# Nanobody design against a DUF493 domain-containing protein

The target, from Pseudomonadota, possibly one domain of a longer protein: MVGPPSPLSFPTDYPVKVVGRPEDGFRARVHSIVLRHAPALDAERVTERPSANGKYVSISYVLVAESRAQIEALIAELQACDGVMMLL

The starting nanobody: QVQLQESGGGLVQPGGSLRLSCIASGRTFSIVNMGWFRQVPGKERTFVSGIKFSDDSTYYVNSVKGRFTISRDRAKNTVYLQMNSLKPEDTAVYYCAAQLRYEAPLYWGQGTQVTVSS

Structure prediction before any mutation:
């Protein structure tokens, strides 16, 4: 018997990686979205890694998520953001 | 929940072609993008190509641009990767990936081996 997925217990560290093209203000747009949903984000928990040829960037955030609704709203806004290719 | 099934891998000579397919099932109406990653032994899985479902925009890593083409068939819930002018450096396990609306983690297929050797 397979049970349902375990729900997240809040608050929790929530890692998310935003992959996209670093053009036309991409970094500022993504950072602004994340800060609106997680204003207490610690700057030490933000890192960036370019792709091997510099065509894409991966911006990693480890935020403290307080609820499922917060996570869903954050993810939806990031998915709608111009230049965001995918989240990891 | 989404399940992904890759097919189309195999052994091919340099300069040859293969077409990979990935069939999605389950909550397919929630998919916002799909793509392909590849992994060689001892290295992390790396992005190859993707397609964003909202506007069908396509994305490619530089090393495959002009040789690989991603496309999809909306009616069949299938994404394709046409791989032309294959090189030994393209040898890897290729994984299909899908991202659902409101969810950051990717869903993955089990992978299909592509081997390019003389």
């Amino acid at each position: 018997m397979v049970g349902p997925p375990s729900p997240l217990s809040f608050p929790t560290d929530y890692p998310v990686k935003v992959v996209g093209r670093p053009e036309d203000g991409f970094r500022a747009r993504v950072h602004s979205i994340v800060l609106r949903h997680a204003p207490a984000l610690d700057a030490e928990r933000v890192t960036e890694r370019p792709s091997a040829n510099g065509k894409y960037v991966s911006i990693s955030y480890v935020l403290v998520a307080e609820s499922r609704a917060q996570i869903e709203a954050l993810i939806a806004e990031l998915q709608a953001c111009d230049g965001v290719m995918m989240l990891l | 929940q989404v399940q992904l099934q890759e097919s189309g891998g195999g052994l091919v000579q340099p300069g040859g072609s293969l077409r990979l397919s990935c069939i999605a099932s389950g909550r397919t109406f929630s998919i916002v993008n799909m793509g392909w990653f590849r992994q060689v032994p001892g290295k992390e899985r790396t992005f190859v190509s993707g397609i964003k479902f909202s506007d069908d925009s396509t994305y490619y890593v530089n090393s495959v641009k002009g040789r690989f083409t991603i496309s999809r068939d909306r009616a069949k819930n299938t994404v394709y990767l046409q791989m032309n002018s294959l090189k030994p450096e393209d040898t890897a396990v290729y994984y299909c990936a899908a991202q659902l609306r409101y969810e950051a983690p990717l869903y993955w297929g089990q992978g299909t081996q592509v081997t390019v050797s003389s």

Numbering runs sequentially along each chain, without an antibody scheme. All structures and binding outcomes here came from prediction, not measurement.

The site centred on the target's C-terminal strand and the preceding helix. The binder's Lys52, Asn33 and Gln99 hydrogen-bonded to the backbone of target Val84, Met85 and Leu87, respectively, while CDR3 met helix residue Gln79. Binder Phe37, Phe47 and Leu106 supplied hydrophobic packing. Each design was made from, and compared with, the best so far, called the template.

## The helix and the C-terminal strand

K52Q, in CDR2, sent computed binding sharply down. The binder's lysine had donated a hydrogen bond to the backbone of target Val84, and with glutamine no reliable pose emerged. A shorter, neutral side chain may serve that carbonyl poorly.

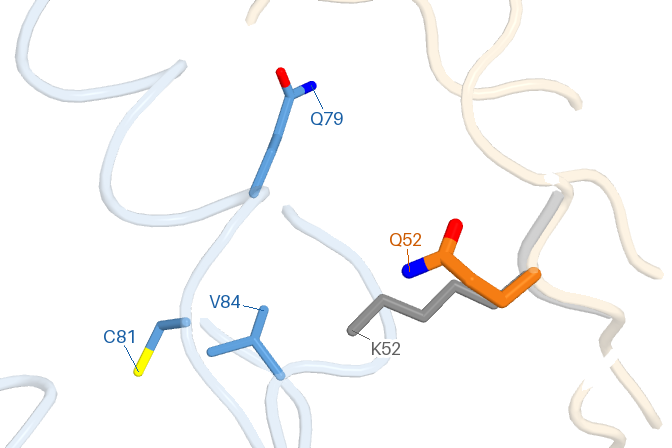
K52Q laid onto the template's pose near Gln79, Cys81 and Val84, with the old side chain gray, the new orange and target residues blue. Dashes in these pictures mark polar contacts in a single prediction; the text counts only contacts that most of the models share.

With Y102M, in CDR3, computed binding held level, and the template was kept. Like tyrosine, methionine packed against target Glu72 and Ala76 and bonded to Gln79 through its own backbone. The aromatic ring seemed dispensable.

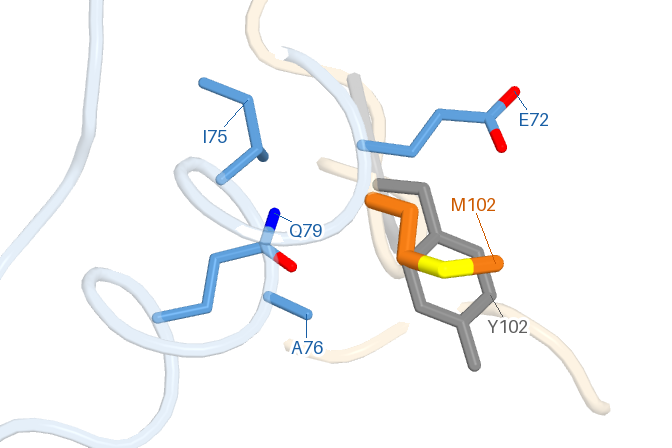
Y102M beside target Glu72, Ile75, Ala76 and Gln79.

L106I lowered computed binding. This CDR3 leucine had rested against target Leu88, whereas the isoleucine design could not be placed with confidence. Both residues are hydrophobic, so shape probably mattered.

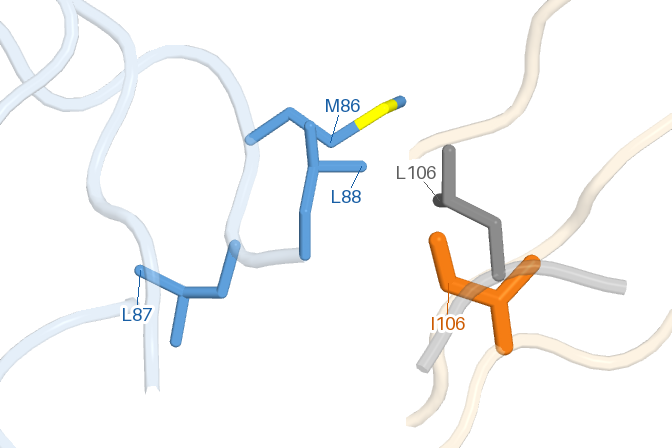
L106I near target Met86, Leu87 and Leu88.

Computed binding fell steeply with V32I, in CDR1. Valine had only grazed target Gln79, and one added carbon left the pose uncertain. So faint a contact did not explain the loss.

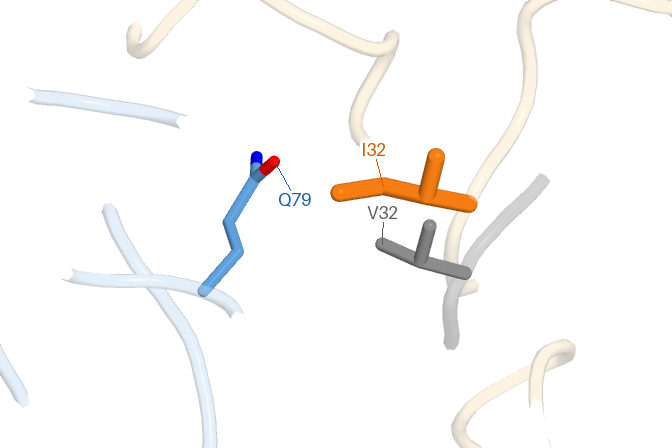
V32I beside target Gln79.

R101I, in CDR3, brought computed binding down. Arginine had made only marginal contact with target Gln79, yet its replacement gave no dependable complex. Its role may have been indirect, perhaps in shaping the loop.

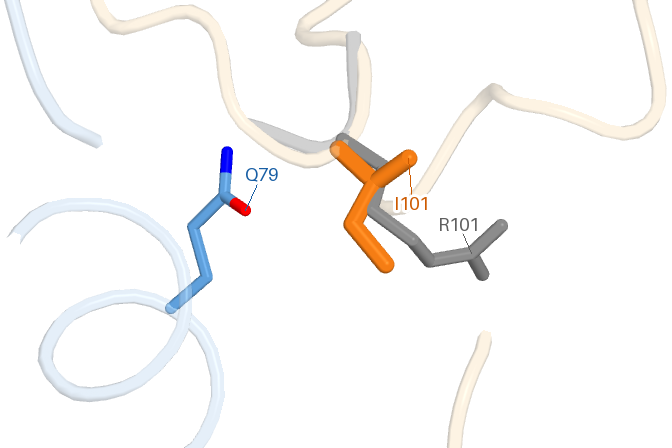
R101I beside target Gln79.

Together, N33M, Q99Y and E103Y caused a large drop in computed binding. The binder's Asn33 and Gln99 had bonded to the target strand, and Glu103 had brushed Ile75 and Gln79. No trustworthy pose remained. Losing two amides suited to an exposed backbone was a plausible cause, but no substitution was isolated.

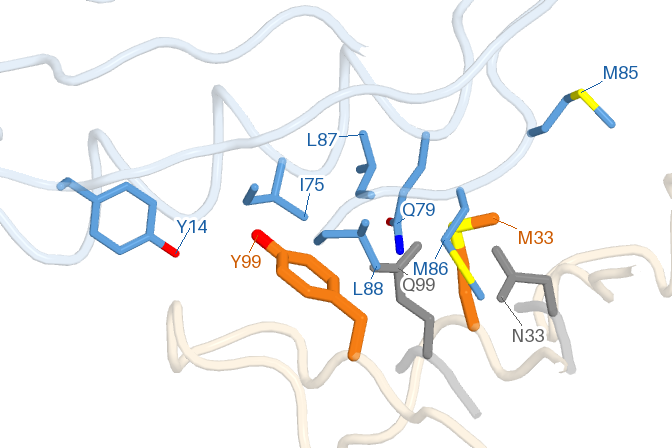
Q99Y and N33M near target Tyr14, Ile75, Gln79 and Met85 through Leu88.

K52D drove computed binding far down and left the pose unresolved. Aspartate cannot normally donate lysine's hydrogen bond to target Val84. Since glutamine had also fared badly, the position probably needed length, positive charge or both.

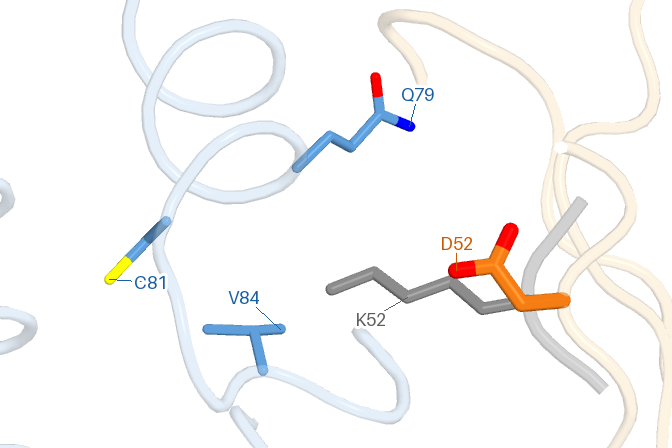
K52D near target Gln79, Cys81 and Val84.

Computed binding declined with L106M. Leucine's packing against target Leu88 gave way to an uncertain placement. Neither flexible methionine nor isoleucine could stand in, suggesting a preference for leucine's particular branching.

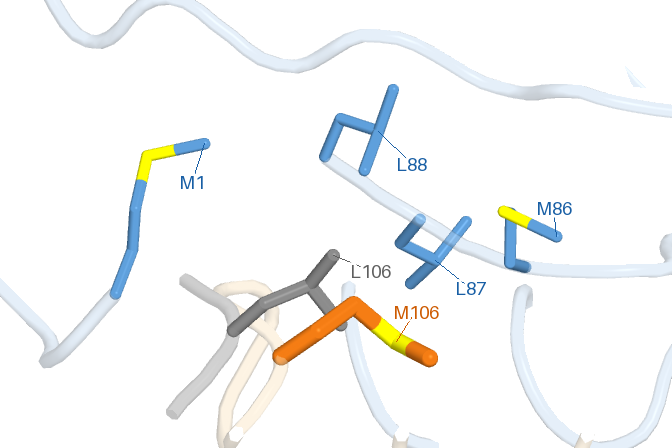
L106M with target Met1, Met86, Leu87 and Leu88.

R101Y cut computed binding severely. An aromatic ring in place of the flexible, charged arginine yielded no credible pose, which the light original contact with target Gln79 could not account for.

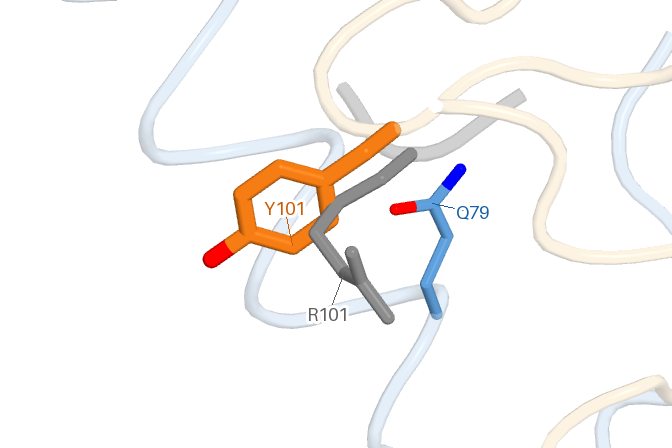
R101Y next to target Gln79.

The combination of V32I, Y102L and L106F also took computed binding far below the template's. These binder positions had touched the target helix and Leu88, and their new contacts could not be read reliably. V32I had been very costly alone, so little could be learned about the other two.

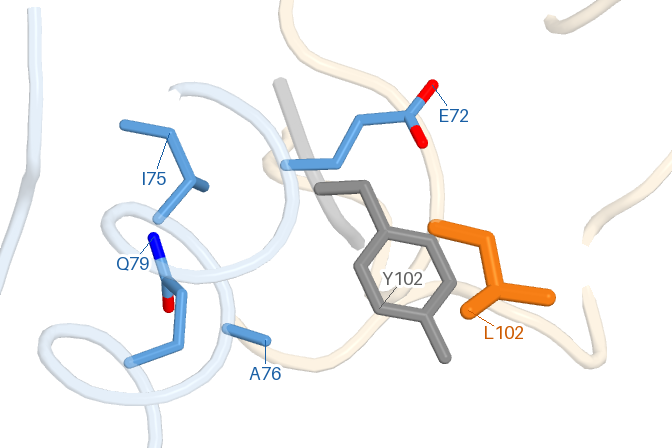
Y102L beside target Glu72, Ile75, Ala76 and Gln79.

## The CDR loops around Leu87, Gln79 and Arg21

P105Q, in CDR3, raised computed binding, and this design became the template. Proline had made no consistent target contact, and glutamine merely brushed Leu87. That seemed too little to explain the gain; releasing proline's backbone constraint may have let the loop settle better.

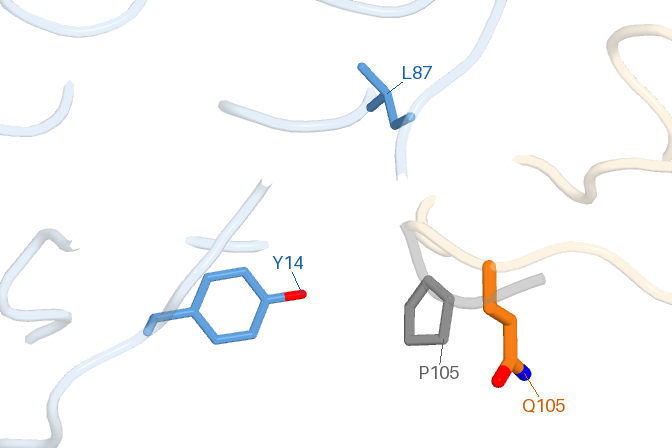
P105Q near target Tyr14 and Leu87.

On this template, V32Y reduced computed binding. The binder's valine now packed against target Gln79, but tyrosine gave no convincing pose. As with isoleucine, extra bulk seemed hard to accommodate in these surroundings.

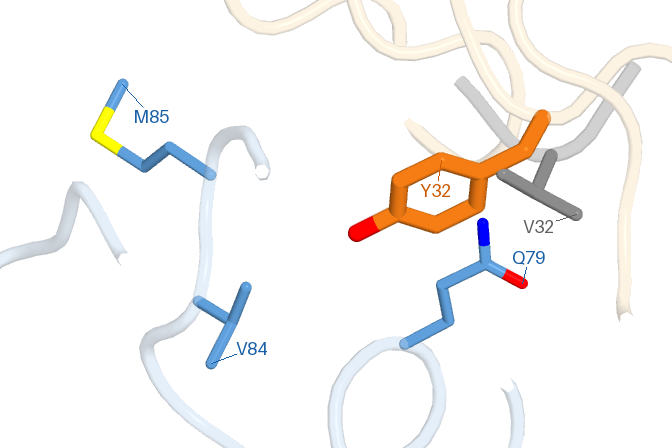
V32Y near target Gln79, Val84 and Met85.

T58V, in CDR2, left computed binding about unchanged and was not retained. Threonine had lightly touched target Arg21, whereas valine bonded to it through the binder backbone. Binder Ala104 also gained packing on target Ile75. These added contacts brought no evident benefit.

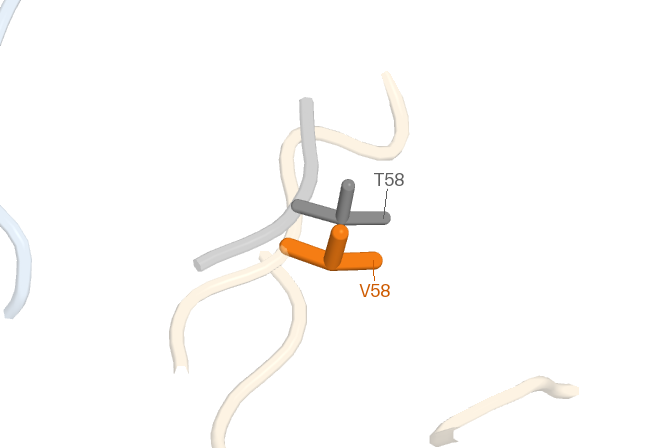
T58V, with no target residue close enough to be drawn.

Computed binding plunged with R101W. Arginine's glancing contact with target Gln79 again offered no explanation, and the new pose was unreliable. All three hydrophobic replacements had now scored below arginine, hinting that its charge or flexibility supported the loop.

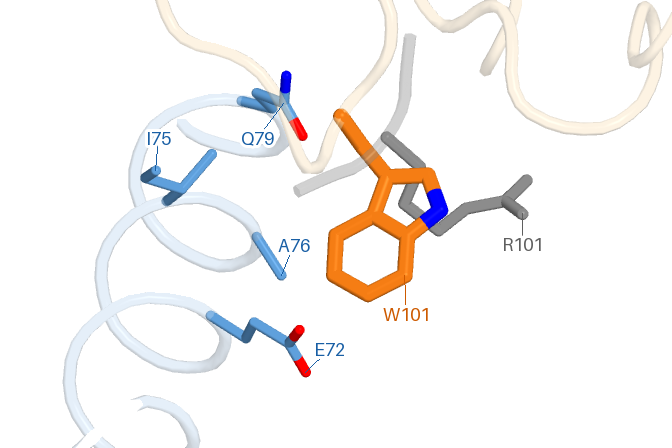
R101W laid onto the template's pose near target Glu72, Ile75, Ala76 and Gln79.

## The flanking strands and the helix end

V32Y, Y59L and A104Q together pushed computed binding up, and all three entered the template. Where valine had only packed on target Gln79, Tyr32 also packed on Met85 and bonded to the backbone of Gln79 and Val84. In CDR2, Leu59 kept tyrosine's contact with target Met85 and added Gly20 and Tyr56.

In CDR3, Gln104 retained alanine's packing on target Leu87 and Leu88 and reached Tyr14 and Val16. It also hydrogen-bonded to Tyr14 and the backbone of Pro15 and Leu88, as suits a long side chain with an amide tip. Elsewhere, binder Lys52 gained packing on Met85, while Phe47 lost Met85 and Tyr102 lost Glu72. No single substitution could be credited, though V32Y's loss on its own suggested that the others drove the gain or made room for it.

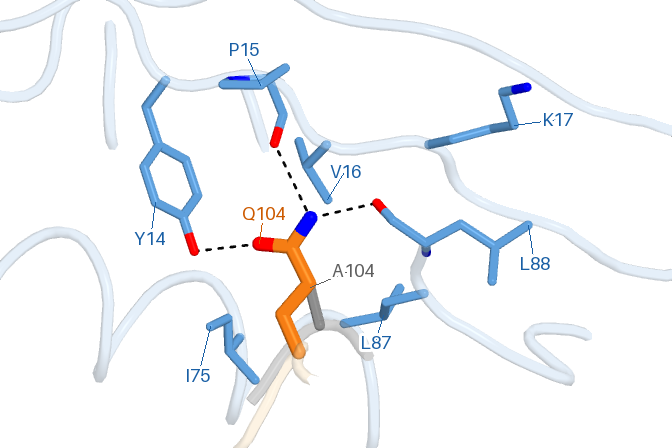
A104Q among target Tyr14, Pro15, Val16, Lys17, Ile75, Leu87 and Leu88.

T58S made no real difference to computed binding, so threonine stayed. Both residues bonded to target Arg21 through the binder backbone, which may be why serine, like valine, was tolerated.

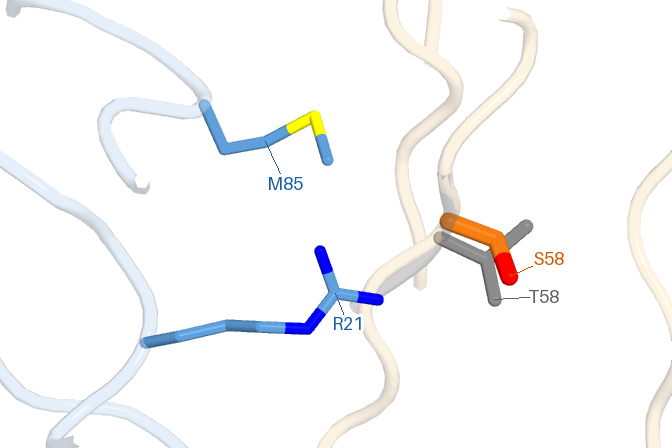
T58S near target Arg21 and Met85.

Computed binding rose with Y32T, which was carried into the template. Threonine gave up tyrosine's hydrogen bonds and packing and only skimmed target Gln79. Meanwhile, binder Lys52 gained a hydrogen bond to the Gln79 backbone. The smaller residue may have cleared lysine's access to the helix end, which would fit the losses from enlarging Val32 on its own.

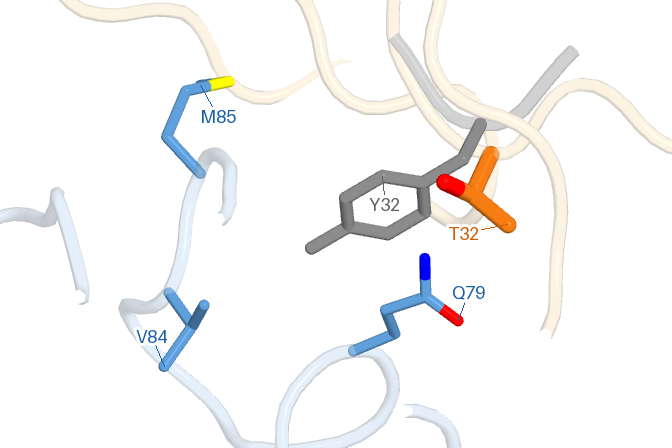
Y32T near target Gln79, Val84 and Met85.

Q104G brought computed binding down, and glutamine was kept. Its hydrogen bonds and packing shrank to faint contacts with target Tyr14, Ile75, Leu87 and Leu88. This supported a role for the glutamine side chain, although glycine may also have loosened the loop.

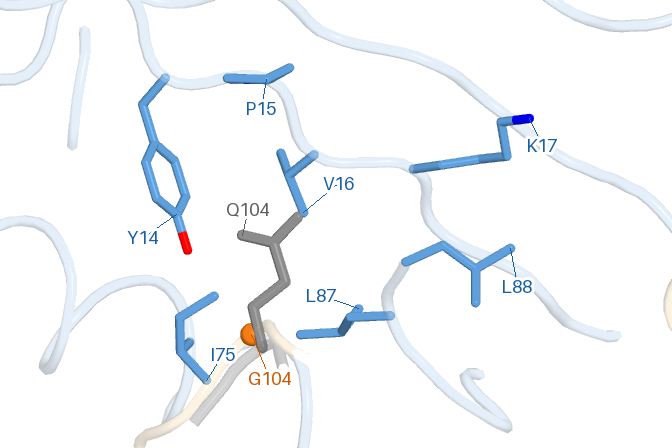
Q104G among target Tyr14, Pro15, Val16, Lys17, Ile75, Leu87 and Leu88.

## What the target favored

The best design was the one produced by Y32T, differing from the start by V32T, Y59L, A104Q and P105Q. Its computed binding was far higher than the start's, and its interface was predicted with confidence.

Its sequence: QVQLQESGGGLVQPGGSLRLSCIASGRTFSITNMGWFRQVPGKERTFVSGIKFSDDSTLYVNSVKGRFTISRDRAKNTVYLQMNSLKPEDTAVYYCAAQLRYEQQLYWGQGTQVTVSS

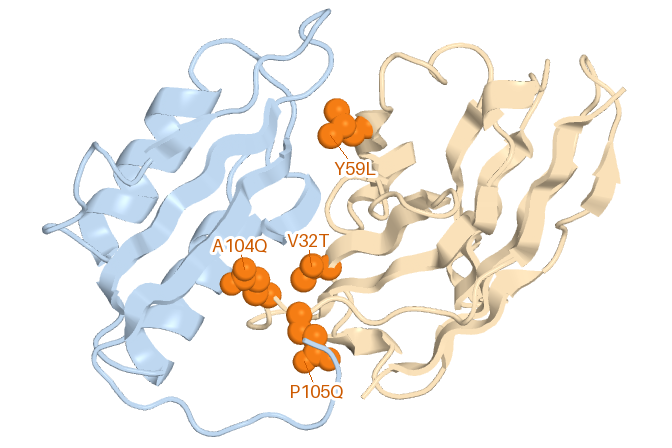
The final complex, with the target pale blue, the binder pale orange and side chains differing from the start as orange spheres.

The predictions favored polar side chains that could reach the target's exposed backbone. Binder Lys52 bonded to the backbone of Gln79, Cys81 and Val84, while Asn33 and Gln99, changed only as part of a group, held that of Met85 and Leu87. Gln104 bridged the target's C-terminus to Tyr14 and Pro15. The main chain of binder Leu100 and Tyr102 secured target Gln79.

Around these bonds, the models favored well-fitted hydrophobic residues: binder Leu106 against Leu88, and Leu59, never tested alone, against Gly20, Arg21, Tyr56 and Met85. The unvaried Phe37 and Phe47 covered target Met86. Binder position 32 generally did best small, and 105 preferred glutamine to proline. Position 58 accepted valine or serine, and 102 accepted methionine.

The predictions argued against shortening Lys52 or removing its charge, making Arg101 hydrophobic, reshaping Leu106, stripping the side chain from Gln104, or adding bulk at position 32, even where that bulk made more contacts.